# Shaping a minibinder for ribosomal protein uS7c

The target is small ribosomal subunit protein uS7c from Pleurastrum terricola: MSRRRTPKKRVIAPDALYNSVLVHTIVNHLMKKGKKSLAYMMFYETLSEIKQKTEQDPLEVIQKAVNNVRPLVIVKSRRVSGSTRQVPLSVDYEIGVALAIRWILAACRKRVGKSMISKMTNEFLDASKNIGNAIRKKDEIAKMAQANRAYARF

The starting binder has 85 residues: EEEEEEFEEEDPEVEEILAKHLLQFLLYVLQNVKTVKEFKEAYKFLLKKFKKEAKKELSPEQFKIFVKQFKRLAKLALKIWKKFQ

Computed backbone of the complex, before any changes:
Amino acid sequence: MSRRRTPKKRVIAPDALYNSVLVHTIVNHLMKKGKKSLAYMMFYETLSEIKQKTEQDPLEVIQKAVNNVRPLVIVKSRRVSGSTRQVPLSVDYEIGVALAIRWILAACRKRVGKSMISKMTNEFLDASKNIGNAIRKKDEIAKMAQANRAYARF
Amino acid sequence: EEEEEEFEEEDPEVEEILAKHLLQFLLYVLQNVKTVKEFKEAYKFLLKKFKKEAKKELSPEQFKIFVKQFKRLAKLALKIWKKFQ
Repeated sequence: MSRRRTPKKRVIAPDALYNSVLVHTIVNHLMKKGKKSLAYMMFYETLSEIKQKTEQDPLEVIQKAVNNVRPLVIVKSRRVSGSTRQVPLSVDYEIGVALAIRWILAACRKRVGKSMISKMTNEFLDASKNIGNAIRKKDEIAKMAQANRAYARF
Repeated sequence: EEEEEEFEEEDPEVEEILAKHLLQFLLYVLQNVKTVKEFKEAYKFLLKKFKKEAKKELSPEQFKIFVKQFKRLAKLALKIWKKFQ
């Protein structure tokens, strides 16, 4: 008896305290190559700073930041009638979360500052308030999608 | 003749088990620990628990590496924790 091979969705073990699939996802994006344990230490220090500055649950701040940055639409370059156009595409939840994390971390790397910890703290705080560089990236993409709405597939 | 430099790769099985338990420890400390005494108590209790769990999944040699690395990272965690007190 043979079974069809089905791609198995990755099962991320829940965090004991927060069941934080989100923390695992952020840490994976922080770490391109290297030790996962050290990436968790970096992120732990970031969470600690957020907690000190806001006196709130830092995971709720992170969740709000990611939700604020999460796009509903993006653009993709396509040739249309001999011209290159930015075509609007709708984005599902999981892809939107991954893009938001990528944009937040890219925004962190571009900040002027001394440490990646401080950059992450400030960008997550700003994003949670619906401001900052990651939010500006989201807004820029949304404006491009609106400008090209004639090519939309939704 | 130059010797070929090989970067020693981390044992991925050890790293995965280490990261899992480290995350549990760090989140516990973040939420529940208010004093250095409580930090040391949490460290002792959780390391004992994690050693029992890791021993079931790791070879004796891998287990030694796990314990050494966890202790090193826990010392760094204490330093970070103290910074925000």

The site centres on a target helix running through Lys36, Ser37, Tyr40, Met41 and Tyr44 to Gln52, with binder helices 2 and 4 lying against it. Every structure and binding outcome here is a computer prediction, not a measurement. Each round applies its swaps to the working design, the best binder so far.

## Round 1: Leu26→Met and Phe84→Gln

Binder Leu26 rests on target Tyr40, Met41 and Tyr44, while Phe84 covers target Glu45, Ser48, Glu49 and Gln52. Do methionine and glutamine improve on the starting design?

Prediction: No, they are a large step backward. Met26 keeps the same partners, but Gln84 retains only Glu45, and the binder shifts. Losing the broad ring may matter, though either swap could be responsible.

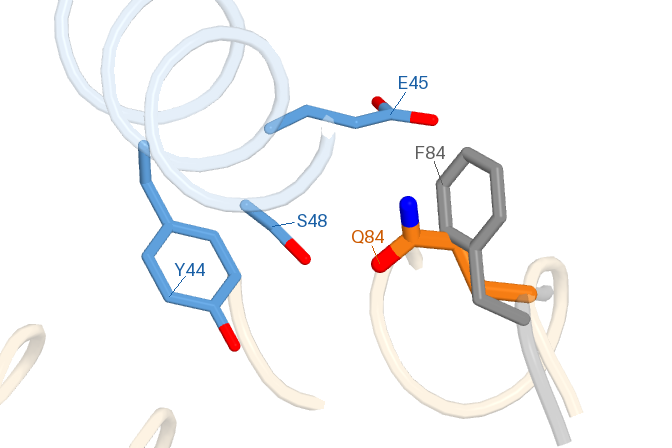
Phe84→Gln beside target Tyr44, Glu45 and Ser48, with the old binder overlaid on the new pose (old side chain gray, new orange, target blue). The close-ups each come from a single predicted structure, whose polar contacts are dashed; the discussion ignores those that don't recur across predictions.

## Round 2: Glu16→Leu and Leu23→Phe

Binder Glu16 has no lasting target contact, and Leu23 sits against target Val23 and Tyr40. Would this variant be a stronger or a weaker candidate?

Prediction: Much weaker, it seems. Leu16 stays unengaged, while Phe23 trades Tyr40 for target Ser20. The ring may be too bulky here, although it is not tested alone.

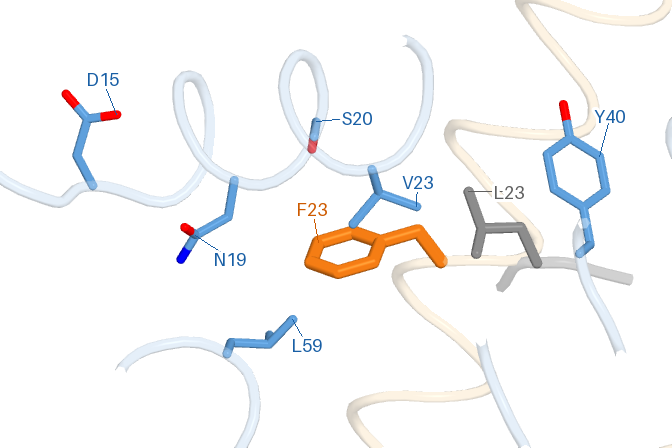
Leu23→Phe among target Ser20, Val23 and Tyr40.

## Round 3: Leu22→Ala

Binder Leu22 leans on target Ser37 and Met41. What happens to binding with alanine?

Prediction: It likely drops sharply. Ala22 reaches neither partner, and the binder repositions, gaining some contacts but losing those of Leu30 with target Leu47 and Lys51. Leucine's nonpolar bulk probably seats helix 2.

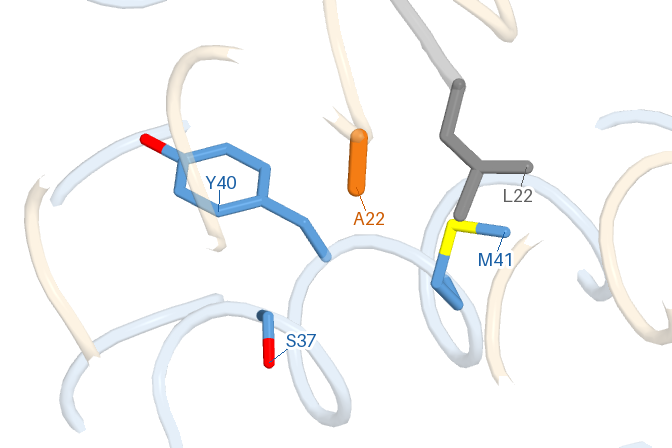
Leu22→Ala facing target Ser37, Tyr40 and Met41.

## Round 4: Glu15→Asp

Binder Glu15 hydrogen-bonds to the backbone of target Lys36 and Ser37 and to the serine's side chain. What is the consequence of a shorter acid?

Prediction: Essentially unaltered binding. Asp15 loses only the Ser37 backbone bond, suggesting that either carboxylate can cap the start of the target helix. Glu15 stays.

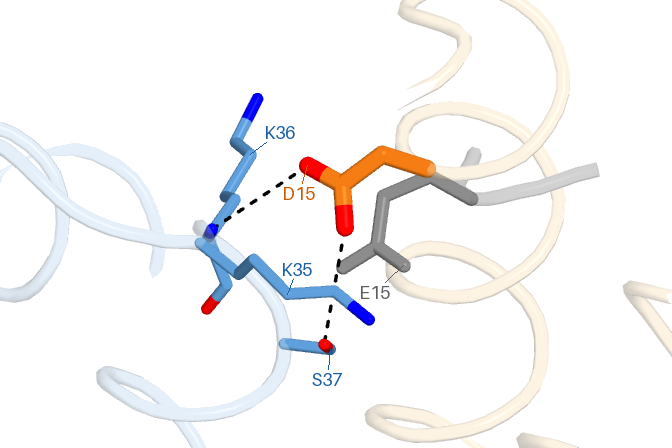
Glu15→Asp by target Lys35, Lys36 and Ser37.

## Round 5: Leu30→Val and Leu76→Arg

Binder Leu30 touches target Tyr44, Leu47, Ser48 and Pro58, and its backbone bonds to Lys51. Binder Leu76 meets target Met41. Are valine and arginine an improvement?

Prediction: Yes, and both join the working design. Val30 gives up only Ser48, and Arg76 keeps Met41. Binder Val29 and Ala77 now engage target Tyr44, and binder Gln31 reaches target Leu59. The helices may settle closer, but neither swap can be credited separately.

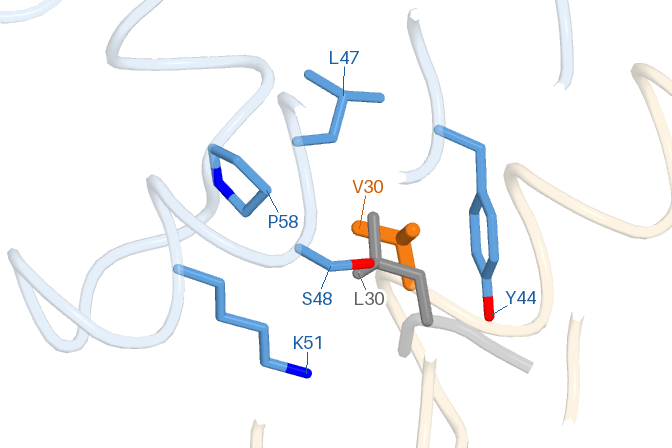
Leu30→Val with target Tyr44, Leu47, Ser48, Lys51 and Pro58.

## Round 6: Ala19→Ile and Phe84→His

Binder Ala19 nestles against target Lys36 and Tyr40, and Phe84 spans the target's Glu45 to Gln52 patch. Would these swaps make a stronger or a weaker candidate?

Prediction: Weaker, it seems. His84 keeps the ring's partners and Ile19 adds target Ser37, but binder Glu15 loses its Ser37 bonds and binder Leu26 leaves Tyr40. Isoleucine may wedge the helices apart, or polar histidine may pack less well.

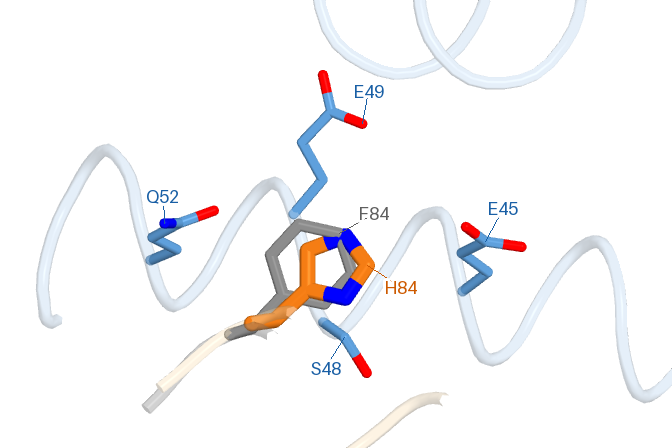
Phe84→His over target Glu45, Ser48, Glu49 and Gln52.

## Round 7: Phe84→Met

Binder Phe84 still covers that patch. What happens to binding with methionine?

Prediction: It likely goes down. Met84 holds target Ser48 and Glu49 but misses Glu45 and Gln52. A flat ring probably covers the carbon stems of these polar residues better.

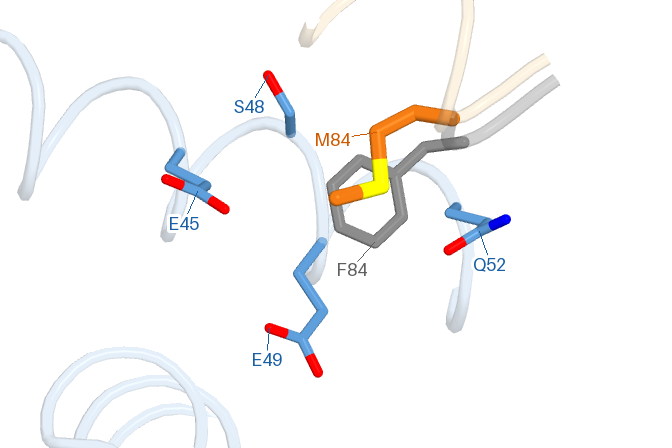
Phe84→Met over target Glu45, Ser48, Glu49 and Gln52.

## Round 8: Leu26→Phe

Binder Leu26 lies among target Tyr40, Met41 and Tyr44. What is the consequence of a ring here?

Prediction: Reduced binding. Phe26 keeps those neighbours, but the binder moves: its Leu73 gains target Ser37, while its Glu15 loses its hydrogen bonds. The site seems to suit leucine's shape, which would also fit round 1.

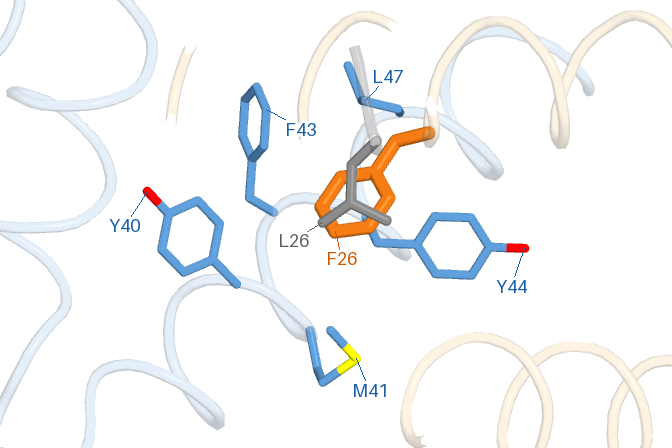
Leu26→Phe among target Tyr40, Met41 and Tyr44.

## Round 9: Leu23→Gly

Binder Leu23 now contacts target Ser20, Val23 and Tyr40. Is removing its side chain an improvement?

Prediction: Yes, and Gly23 is carried forward. It only grazes target Tyr18 and Tyr40, while binder Ala19 gains target Ser37. Glycine usually destabilises helices, so relief of crowding may outweigh that cost, consistent with phenylalanine's showing in round 2.

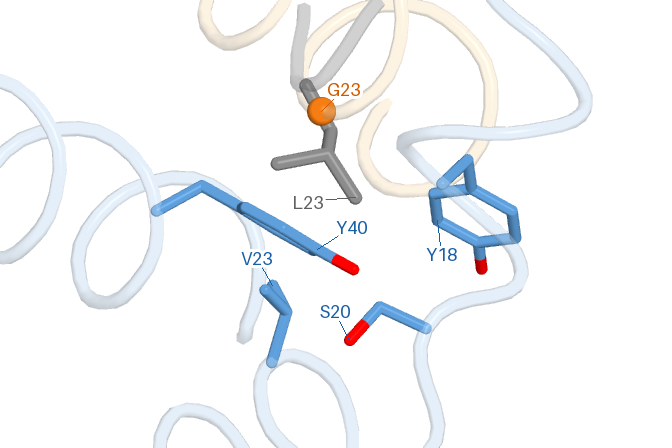
Leu23→Gly near target Tyr18, Ser20, Val23 and Tyr40.

## Round 10: Glu4→Thr and Gln24→Glu

Binder Glu4 has no regular partner, while Gln24 hydrogen-bonds to target Asp15 and touches Tyr18. Would this variant be stronger or weaker?

Prediction: Neither; it seems equivalent and is not kept. Neither new residue holds the target, so Gln24's contacts look dispensable.

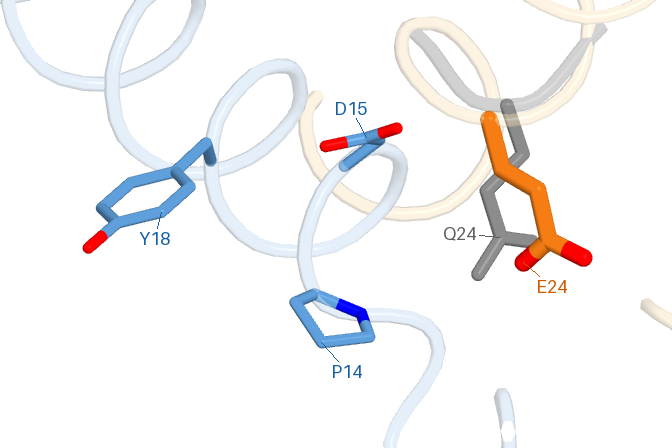
Gln24→Glu near target Pro14, Asp15 and Tyr18.

## Round 11: Glu2→Val

Binder Glu2, in helix 1, makes no persistent target contact. What happens to binding with valine?

Prediction: It likely stays put. Val2 finds no partner either, and Glu2 remains.

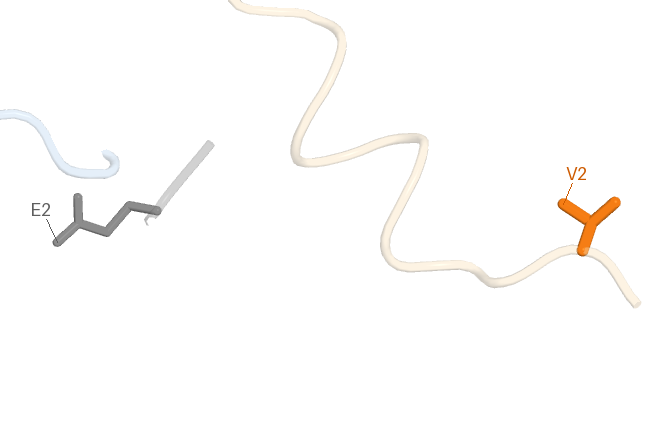
Glu2→Val, old binder overlaid on the new pose, with no target residue close enough to draw.

## Round 12: Phe84→Met

With Gly23 in place, binder Phe84 still touches target Glu45, Ser48, Glu49 and Gln52. What is methionine's consequence now?

Prediction: Reduced binding again. Met84 misses Glu45 and Gln52, and binder Lys83 loses its salt bridge to Glu45, reinforcing the case for the ring.

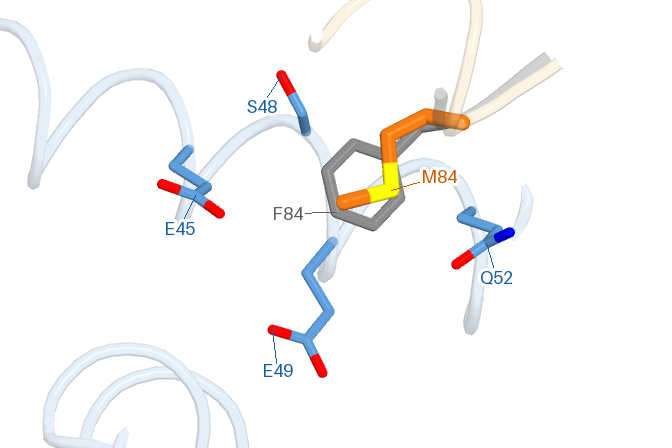
Phe84→Met beside target Glu45, Ser48, Glu49 and Gln52.

## Round 13: Glu15→Lys and Val30→Pro

Binder Glu15 touches target Lys35 and bonds to Lys36 and Ser37. Binder Val30 engages target Tyr44, Leu47, Lys51 and Pro58. Do lysine and proline improve the working design?

Prediction: No, they are a step backward. Lys15 bonds only to the backbone of target Gly34, and Pro30 keeps only Tyr44. Charge reversal probably undoes the helix cap, and proline may distort helix 2; their effects cannot be separated.

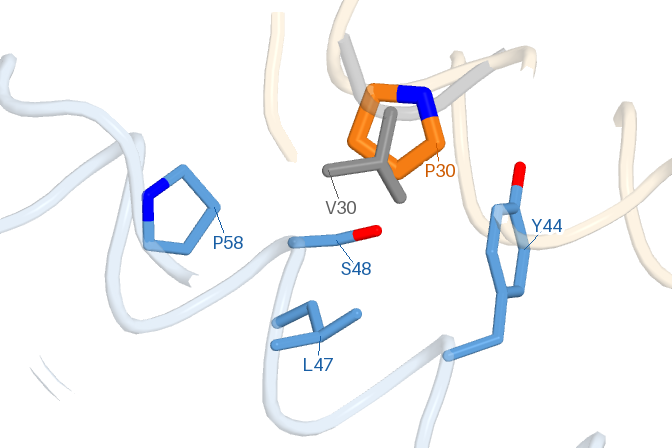
Val30→Pro with target Tyr44, Leu47, Ser48 and Pro58.

## Round 14: Glu8→Met

Binder Glu8 has no consistent hold on the target. Would methionine make a stronger or a weaker candidate?

Prediction: Neither, it seems. Met8 gains no lasting contact and is set aside.

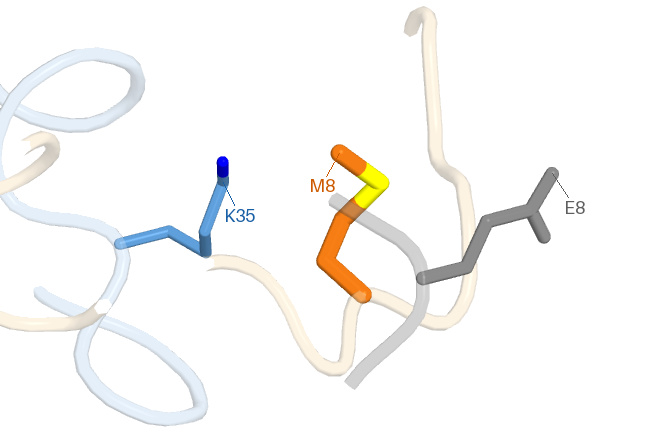
Glu8→Met near target Lys35.

## Round 15: Leu27→Tyr and Ala77→Ile

Binder Leu27 rests on target Leu17 and Val23. Binder Ala77 touches target Tyr44 and bonds to it through its own backbone. What happens to binding when both grow?

Prediction: It likely falls steeply. The binder can no longer be placed reliably, so contacts cannot explain the result. Crowding at either position is plausible.

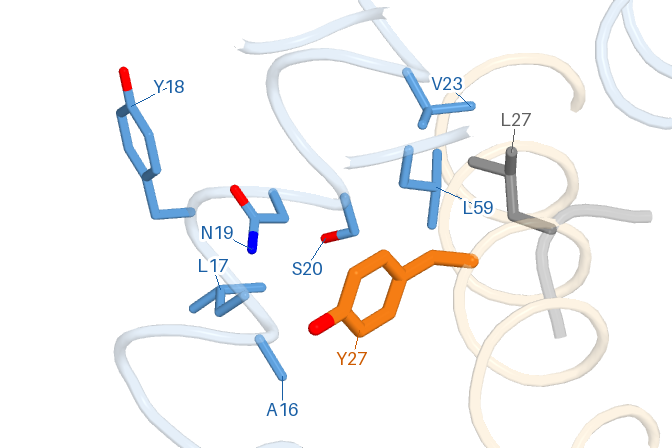
Leu27→Tyr near target Leu17, Tyr18, Val23 and Leu59.

## Round 16: Glu4→Thr

Binder Glu4 lacks a stable target partner. What is the consequence of threonine alone?

Prediction: Essentially unaltered binding. Thr4 is equally unengaged and is not adopted.

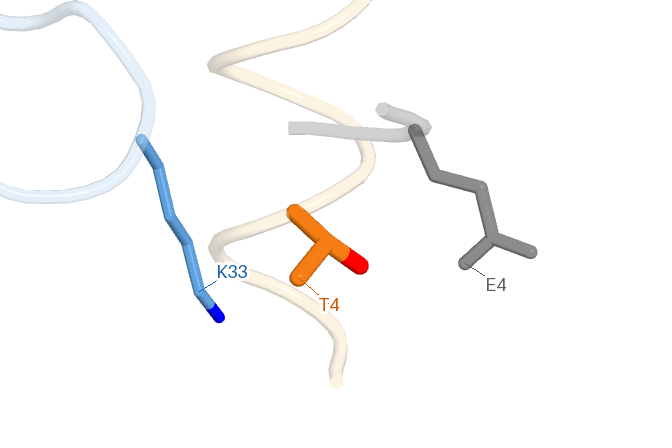
Glu4→Thr near target Lys33, old binder overlaid on the new pose.

## Round 17: Glu4→Thr and Phe7→Val

Neither binder Glu4 nor Phe7 reliably touches the target. Is swapping both an improvement?

Prediction: No, it is on par, and the working design stands. Both new residues stay off the interface, though binder Gln31 regains target Leu59, a contact lost in round 9.

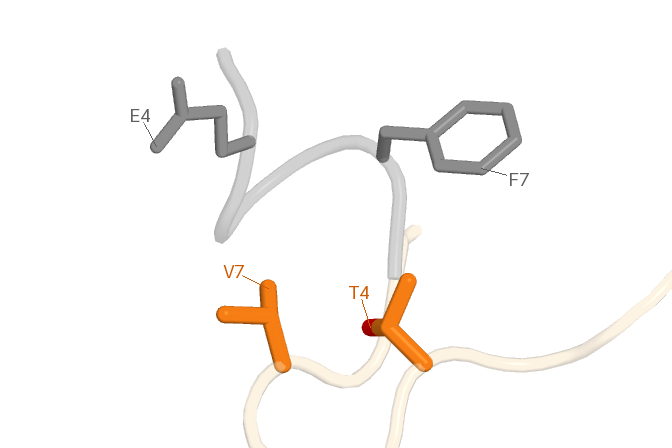
Phe7→Val and Glu4→Thr, old binder overlaid on the new pose, with no target residue in range.

## Round 18: Phe7→Val

Binder Phe7 has no settled target contact. Would valine alone make a stronger or a weaker candidate?

Prediction: Neither; it seems equivalent, and Phe7 stays. Val7 finds no partner, and binder Gln31 again reaches target Leu59 without evident benefit.

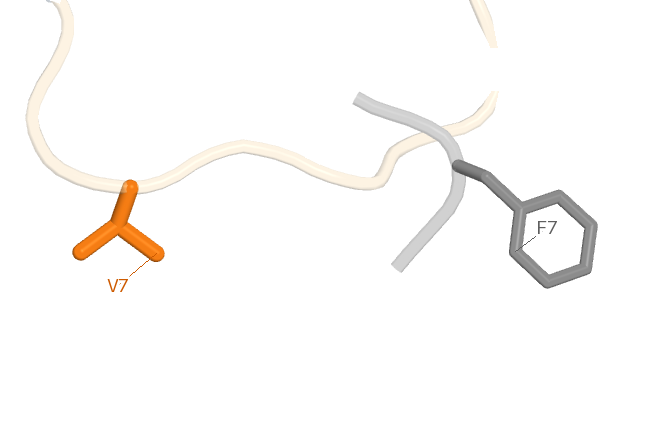
Phe7→Val, old binder overlaid on the new pose, with no target residue nearby.

## The resulting design

The best design carries Leu23→Gly, Leu30→Val and Leu76→Arg. It has a confidently modelled interface and is predicted to bind better than the start.

Its sequence is: EEEEEEFEEEDPEVEEILAKHLGQFLLYVVQNVKTVKEFKEAYKFLLKKFKKEAKKELSPEQFKIFVKQFKRLAKRALKIWKKFQ

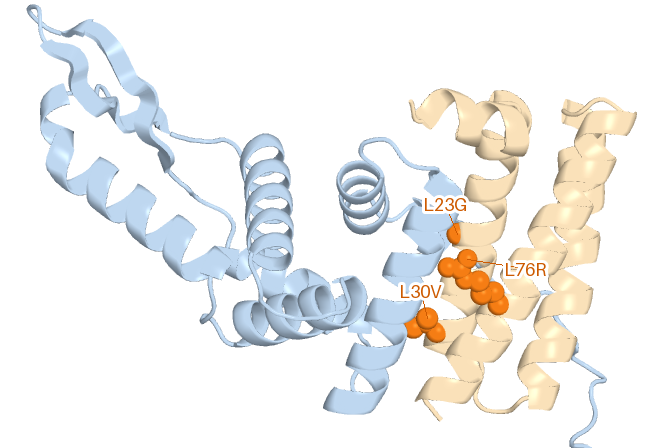
The final complex, target pale blue and binder pale orange, with side chains that differ from the start as orange spheres.

## What this target wants

The predictions favor leucines at binder positions 22 and 26, against the target's Ser37 to Tyr44 stretch, and phenylalanine at 84, across target Glu45 to Gln52. Single swaps support all three. At binder position 15, either acid appears able to cap the target helix at Lys36 and Ser37.

They also favor restraint in size: glycine at binder position 23 and, on evidence from paired swaps only, alanine at 19 and 77, leucine at 27, and valine at 30 alongside arginine at 76.

Predicted binding suffers on shrinking binder position 22, enlarging 26 or removing the ring at 84. Phe23, Lys15 and Pro30 are also suspect, though each is tried only in a pair. The swaps tried in helix 1 make little predicted difference, leaving helices 2 and 4 to carry the interface.